# Antibody substitutions at a predicted interface with Microcystis cytidine deaminase

The target is cytidine deaminase from Microcystis: MTLSEQERQQLCDTAREVAKLSYSPYSRFRVGAAVLTDKKIYAGTNVENASYGLSLCAERATLAQIIAAGDREVRAIAIACIDGKNDISQLTPCGACRQWIAELAPQAEIIVCGTQQNYRFNLSDLLPFSFRF

The starting Fv, numbered sequentially along each chain, is: VH: DVQLQESGPSLVKPSQTLSLTCSVTGDSISYYGWSWIRKFPGNRLEYMGYVGYDGESDYNPSLKSRISITRDTSKNQYYLDLNSVTTEDTATYYCANGEFEYWGQGTLVTVSA VL: DIVLTQSPATLSVTPGNSVSLSCRASQSVNFILHWYQQKSHESPRLLIKYAKRLESGIPSRFSGSGSGTDFTLSINSVETEDFGMYFCQQPIKDPYTFGGGTKLEIK

All structures and binding outcomes here are computed, and none has been checked by experiment.

## Light-chain contacts around the target's Arg120 and Phe121

Given light-chain tyrosine 50 to valine, the model expects greatly diminished binding. In the parent sequence, this CDR-L2 tyrosine hydrogen-bonds to the backbone of the target's Arg120 and packs against Phe121, both on a strand. Valine is short and has no hydroxyl, so it probably can do neither job, and the variant cannot be placed on the target with confidence.

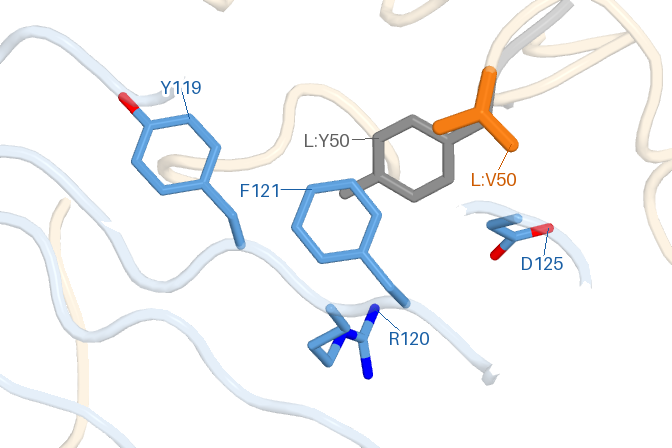
Light-chain tyrosine 50 (old side chain, gray) to valine (new, orange), with the target's Tyr119, Arg120, Phe121 and Asp125 in blue. Here and below, any dashes link polar atoms that lie close in one sampled model; the text counts only contacts that most of the models share.

Taken together, heavy-chain aspartate 54 to arginine, light-chain tyrosine 50 to phenylalanine and light-chain proline 91 to isoleucine appear to disfavor predicted binding. In the parent, Asp54 only grazes the target's Thr115, while the Pro91 backbone hydrogen-bonds to the target's Tyr119. With no reliable structure for the variant, the loss cannot be pinned on any one substitution.

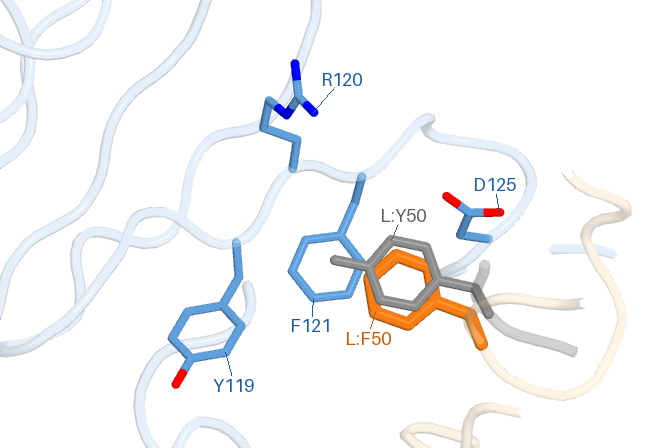
Light-chain tyrosine 50 to phenylalanine, with the target's Tyr119, Arg120, Phe121 and Asp125.

Per the model, binding after light-chain tyrosine 50 to phenylalanine alone moves sharply downward, and the binding mode is again uncertain. Phenylalanine keeps the ring and lacks only the hydroxyl, which suggests that the hydrogen bond to the target's Arg120 backbone is a key anchor. The starting design remains the parent.

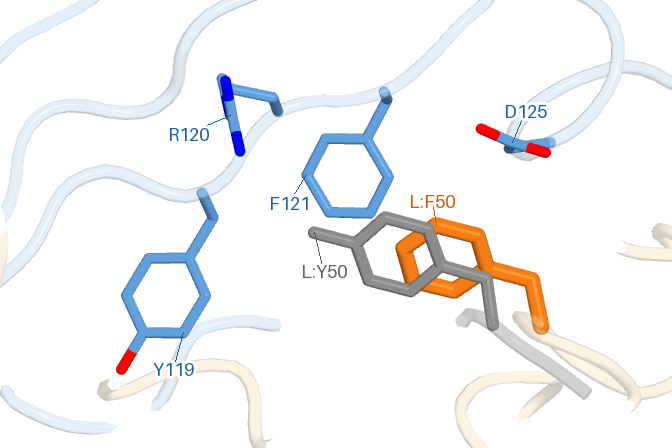
The single substitution of light-chain tyrosine 50 to phenylalanine, near the target's Arg120 and Phe121.

With heavy-chain aspartate 58 to glycine and light-chain isoleucine 32 to leucine, the binder is predicted to bind more avidly, and both carry forward. Position 58 has no lasting target contact either way, and Leu32 in CDR-L1 packs against the target's Phe121 as isoleucine did. Heavy-chain Gly33, Tyr47 and Gly98 even lose hydrogen bonds to the target's Gln116 or Gln117, so the contacts do not explain the gain.

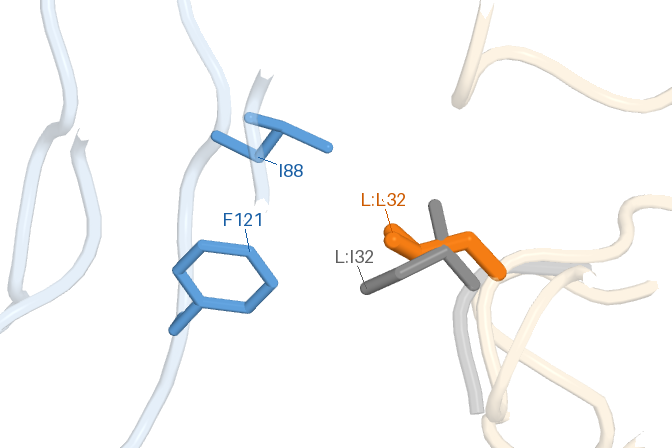
Light-chain isoleucine 32 to leucine, with the target's Ile88 and Phe121.

## Heavy-chain contacts along the target's Gln9 to Arg16 helix

Given heavy-chain tyrosine 53 to glutamine, the model expects much weaker binding. This CDR-H2 tyrosine hydrogen-bonds to the target's Arg16 and packs against both Arg16 and Thr115, bridging a helix and a loop. Glutamine can hydrogen-bond but lacks the broad ring, which may be why no dependable complex emerges.

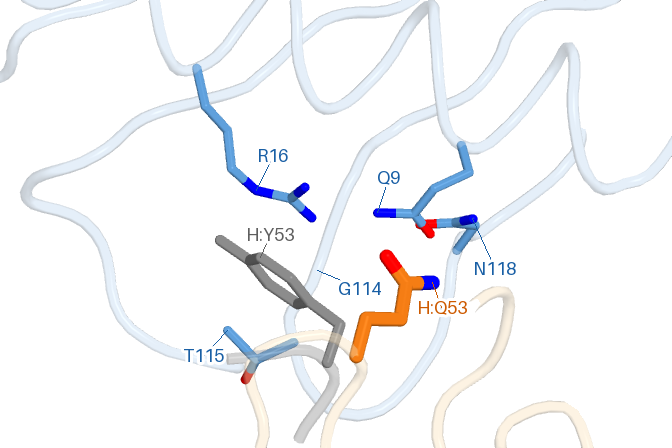
Heavy-chain tyrosine 53 to glutamine, with the target's Gln9, Arg16 and Thr115.

Taken on its own, heavy-chain tyrosine 32 to glutamine appears to favor predicted binding, and it joins the parent sequence. Both side chains rest against the target's Glu5, so the benefit may come from their neighbors settling differently. Heavy-chain Tyr31 trades packing on the target's Gln9 for packing on Glu5 and a hydrogen bond to Gln6. Heavy-chain Tyr53 picks up Gln9, while Glu99 loses a hydrogen bond to the target's Asn118 backbone.

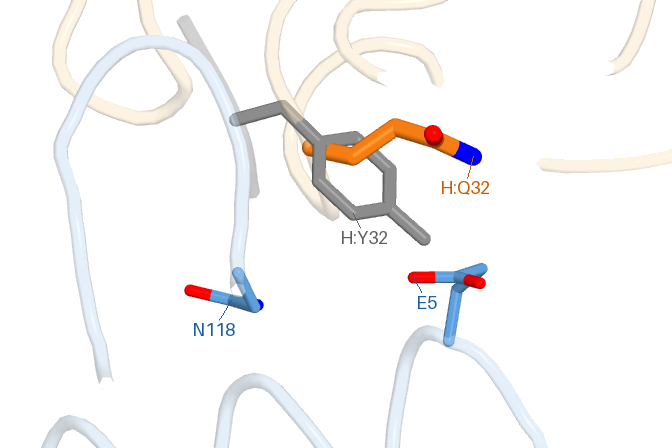
Heavy-chain tyrosine 32 to glutamine, with the target's Glu5 and Asn118.

Per the model, binding after heavy-chain aspartate 27 to glycine moves upward, so this variant becomes the parent. The aspartate only brushes the target's Glu5, and glycine makes no stable contact. Heavy-chain Tyr31, however, leaves the target's Glu5 and Gln6, packs on Asp13 and forms backbone hydrogen bonds with Gln9 and Arg16. Added flexibility, or removing a negative charge near Glu5, plausibly lets CDR-H1 seat farther along the helix.

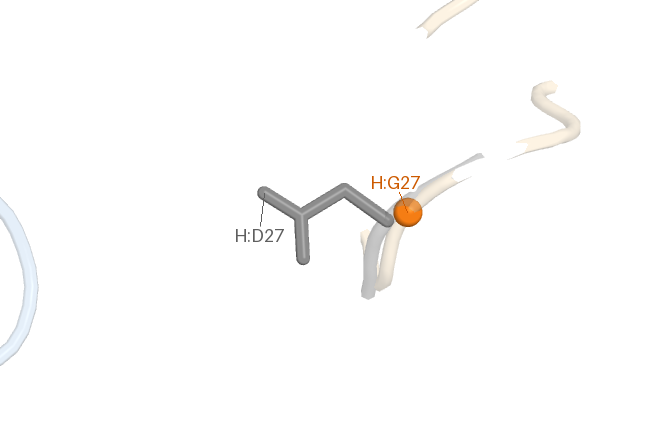
Heavy-chain aspartate 27 to glycine, with the old binder laid onto the new pose and no target residue close enough to draw.

## The target's Thr115 to Phe121 segment and its flanks

With heavy-chain glycine 98 to asparagine, the binder is expected to bind less avidly. The glycine backbone in CDR-H3 hydrogen-bonds to the target's Gln116 and Gln117. Asparagine still bonds to both, but heavy-chain Tyr47 stops packing on Gln116, and Tyr31 slips from the target's Asp13 and Arg16 back toward Glu5 and Gln6. The added side chain seems to nudge the heavy chain out of position, so glycine stays.

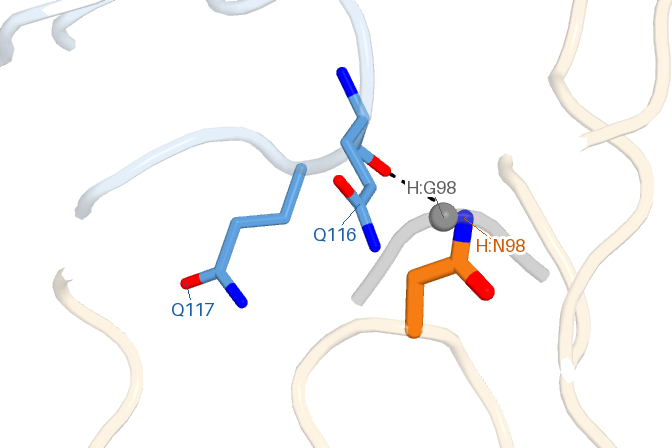
Heavy-chain glycine 98 to asparagine, with the target's Gln116 and Gln117.

Given light-chain tyrosine 50 to threonine, the model expects diminished binding. The tyrosine's hydrogen bond to the target's Arg120 backbone disappears, as does its packing on Arg120 and Phe121. Light-chain Leu32 also loses the target's Tyr119, and heavy-chain Tyr50 loses its hydrogen bond to Thr115. Threonine has a hydroxyl but probably too little reach. Alongside valine and phenylalanine, this suggests the site needs ring and hydroxyl together.

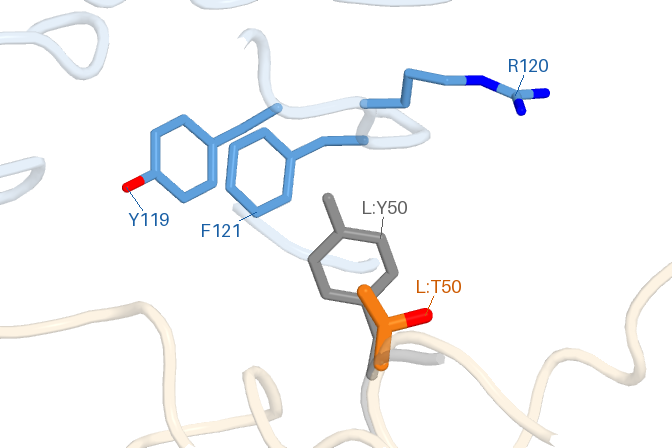
Light-chain tyrosine 50 to threonine, with the target's Tyr119, Arg120 and Phe121.

Taken on its own, heavy-chain tyrosine 31 to serine appears to disfavor predicted binding. Serine hydrogen-bonds to the target's Asp13 and packs on Gln9, but the packing on Asp13 and the backbone hydrogen bonds to Gln9 and Arg16 are gone. One new polar contact apparently cannot replace a ring lying against this helix.

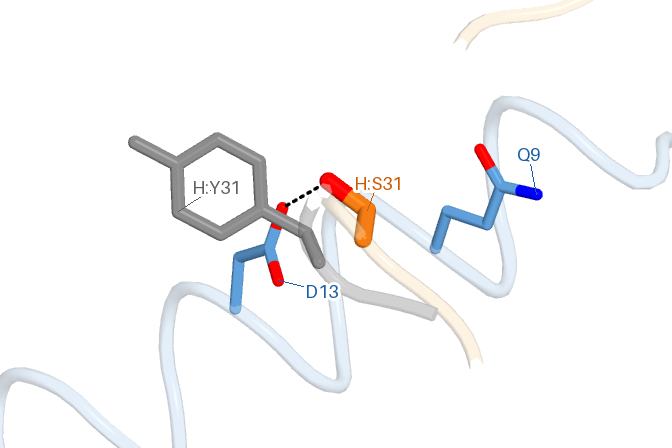
Heavy-chain tyrosine 31 to serine, with the target's Gln9 and Asp13.

Per the model, binding after heavy-chain glutamate 99 to aspartate and light-chain aspartate 94 to phenylalanine moves downward, and neither is kept. The shorter Asp99 retains the parent's hydrogen bond to the target's Asn118 backbone but no longer packs on Gln117. Phe94 in CDR-L3 gives up the aspartate's hydrogen bond to the target's Asn86 and finds no replacement. Heavy-chain Tyr47 also lets go of the target's Gln116, although light-chain Tyr96 gains a hydrogen bond there. Either substitution could be responsible.

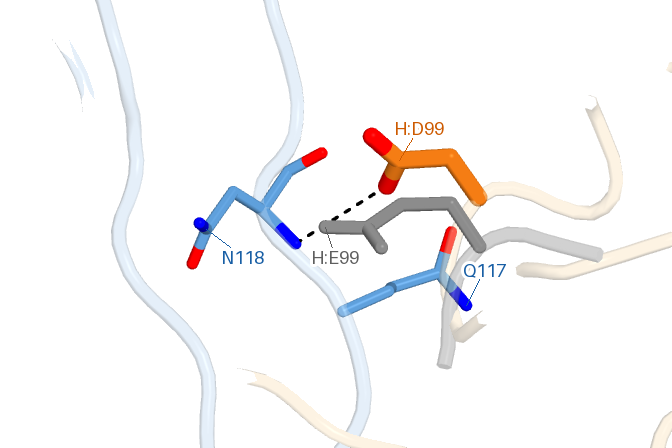
Heavy-chain glutamate 99 to aspartate, with the target's Gln117 and Asn118.

With heavy-chain tyrosine 31 to histidine, light-chain asparagine 30 to glutamate and light-chain aspartate 94 to glutamine, the binder is predicted to bind more avidly, and all three carry forward. His31 loses the backbone hydrogen bond to the target's Gln9, but keeps the one to Arg16 and both packs on and hydrogen-bonds to Asp13. Gln94 swaps the target's Asn86 for a backbone hydrogen bond to Asp87 and a side-chain one to Gln116. Position 30 has no persistent contact either way, and heavy-chain Tyr50 loses its hydrogen bond to Thr115. His31 and Gln94 are both plausible contributors, but neither is tested alone.

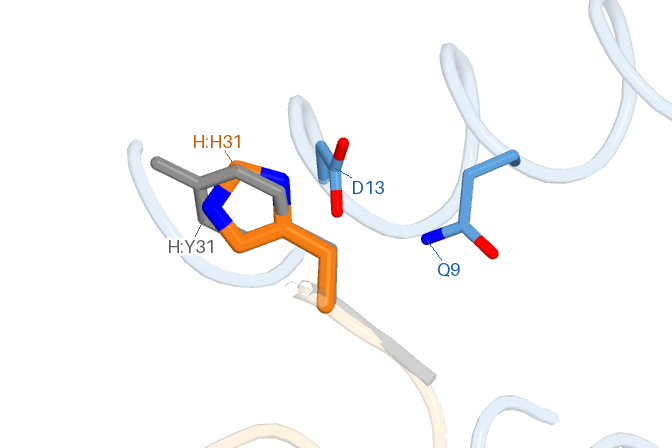
Heavy-chain tyrosine 31 to histidine, with the target's Gln9 and Asp13.

## CDR-H1 and CDR-H2 around the target's Thr115 and Gln116

Given heavy-chain glycine 33 to proline, the model expects greatly diminished binding. Glycine just skims the target's Thr115 and Gln116, whereas proline packs on Gln116 and Gln117. Meanwhile heavy-chain Tyr47 loses its hydrogen bond and packing with Gln116, and Gly98 loses its backbone bond to it. The ring likely intrudes on space the target's loop needs.

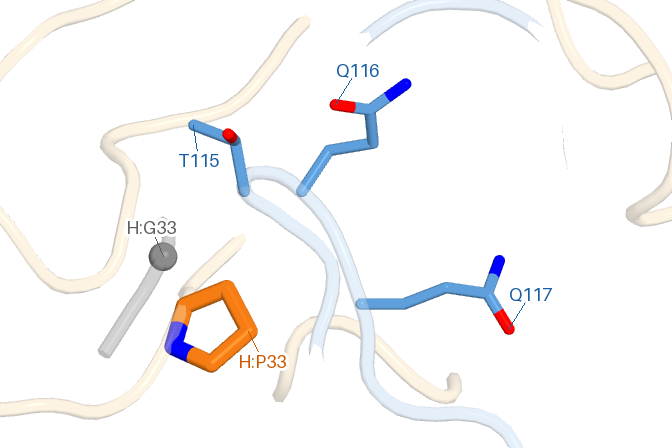
Heavy-chain glycine 33 to proline, with the target's Thr115, Gln116 and Gln117.

Taken on its own, heavy-chain glycine 33 to leucine appears to strongly disfavor predicted binding, and the model cannot settle on a complex. Leucine does not constrain the backbone as proline does, so their shared bulk is the likelier problem. Glycine stays.

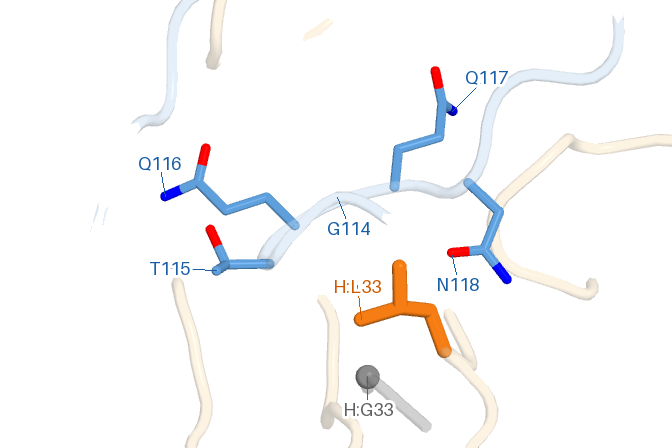
Heavy-chain glycine 33 to leucine, with the target's Gly114 through Asn118.

Per the model, binding after heavy-chain glutamine 32 to tyrosine, heavy-chain tyrosine 50 to phenylalanine and light-chain arginine 53 to asparagine moves neither up nor down appreciably, so the parent stays. Where Gln32 only grazes the target's Gln9, Tyr32 packs on it and hydrogen-bonds to Glu5 and Gln9. Phe50 keeps the packing on the target's Thr115 and Gln116 and adds Lys85. Asn53 loses the arginine's salt bridge with the target's Asp125 and its hydrogen bond to the Arg120 backbone. Gains and losses may be canceling.

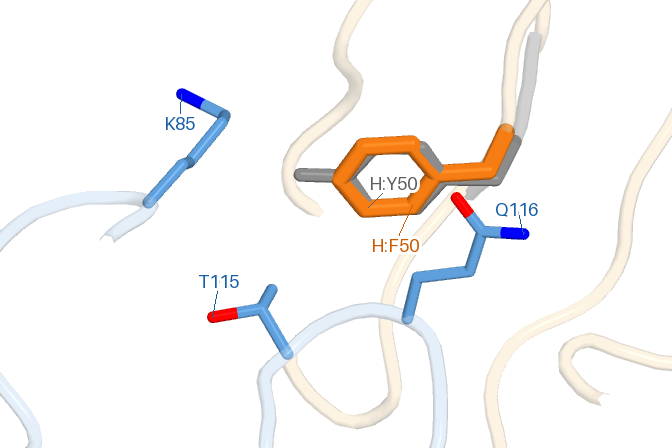
Heavy-chain tyrosine 50 to phenylalanine, with the target's Lys85, Thr115 and Gln116.

With heavy-chain tyrosine 53 to methionine, the binder is expected to bind far less avidly. Methionine preserves the packing on the target's Arg16 and Thr115 and the backbone hydrogen bond with Thr115, so local contacts do not explain the drop. Elsewhere, heavy-chain His31 loses its Asp13 packing and Arg16 bond, and Tyr47 its Gln116 bond, though heavy-chain Ser35 and light-chain Tyr96 gain bonds to Gln116. Given the glutamine result too, the rigid ring may brace the heavy chain in a way flexible side chains cannot.

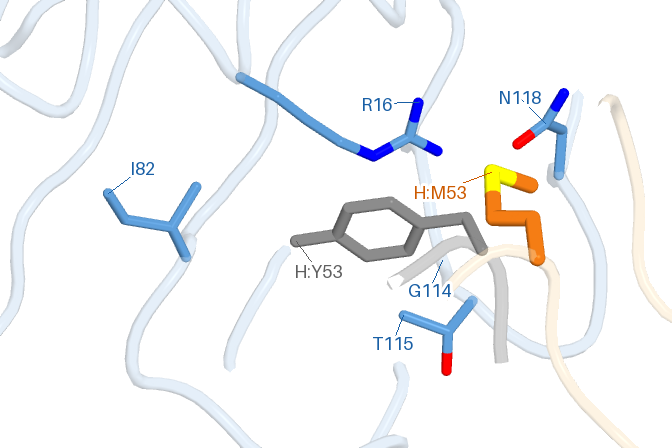
Heavy-chain tyrosine 53 to methionine, with the target's Arg16, Ile82 and Thr115.

## What the target wants from a binder

The best design carries heavy-chain Gly27, His31, Gln32 and Gly58 with light-chain Glu30, Leu32 and Gln94. It is predicted to bind far better than the starting Fv, with a confidently modelled interface.

Its sequence is: VH: DVQLQESGPSLVKPSQTLSLTCSVTGGSISHQGWSWIRKFPGNRLEYMGYVGYDGESGYNPSLKSRISITRDTSKNQYYLDLNSVTTEDTATYYCANGEFEYWGQGTLVTVSA VL: DIVLTQSPATLSVTPGNSVSLSCRASQSVEFLLHWYQQKSHESPRLLIKYAKRLESGIPSRFSGSGSGTDFTLSINSVETEDFGMYFCQQPIKQPYTFGGGTKLEIK

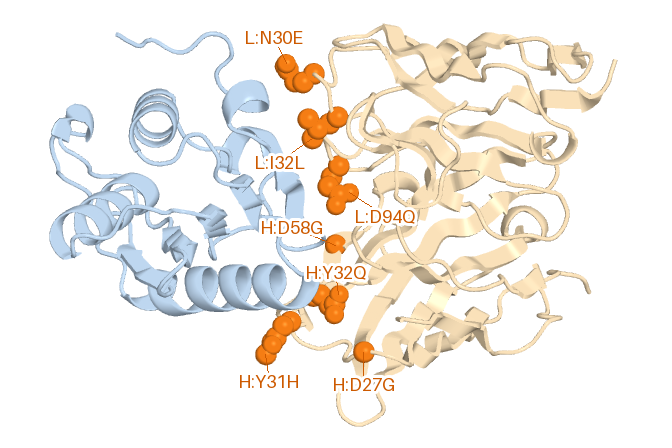
The final complex, with the target pale blue, the binder pale orange and side chains that differ from the start as orange spheres.

At the target's Arg120 and Phe121, the predictions favor light-chain Tyr50, with both ring and hydroxyl. Around it, light-chain Phe31, Leu32 and Ile92 cover the target's nonpolar Phe121, Tyr119 and Ile88. Light-chain Arg53 pairs with the target's Asp125, though its value is never isolated.

Along the target's Asp13 and Arg16, the predictions favor rings: tyrosine at heavy-chain 53, and histidine or tyrosine at heavy-chain 31. Glycine at heavy-chain 27 seems to help that loop seat.

The target's Gln116 appears to want room and polar partners. That means glycine at heavy-chain 33 and 98, with heavy-chain Tyr47 and Tyr50 and light-chain Gln94 and Tyr96 around it.

The predictions argue against adding side chains at heavy-chain 33 or 98, shrinking heavy-chain 31 to serine, or replacing light-chain Tyr50 or heavy-chain Tyr53. A new local contact is a poor trade when it loosens the neighbors' hold on the target's Gln116, Asp13 or Arg16.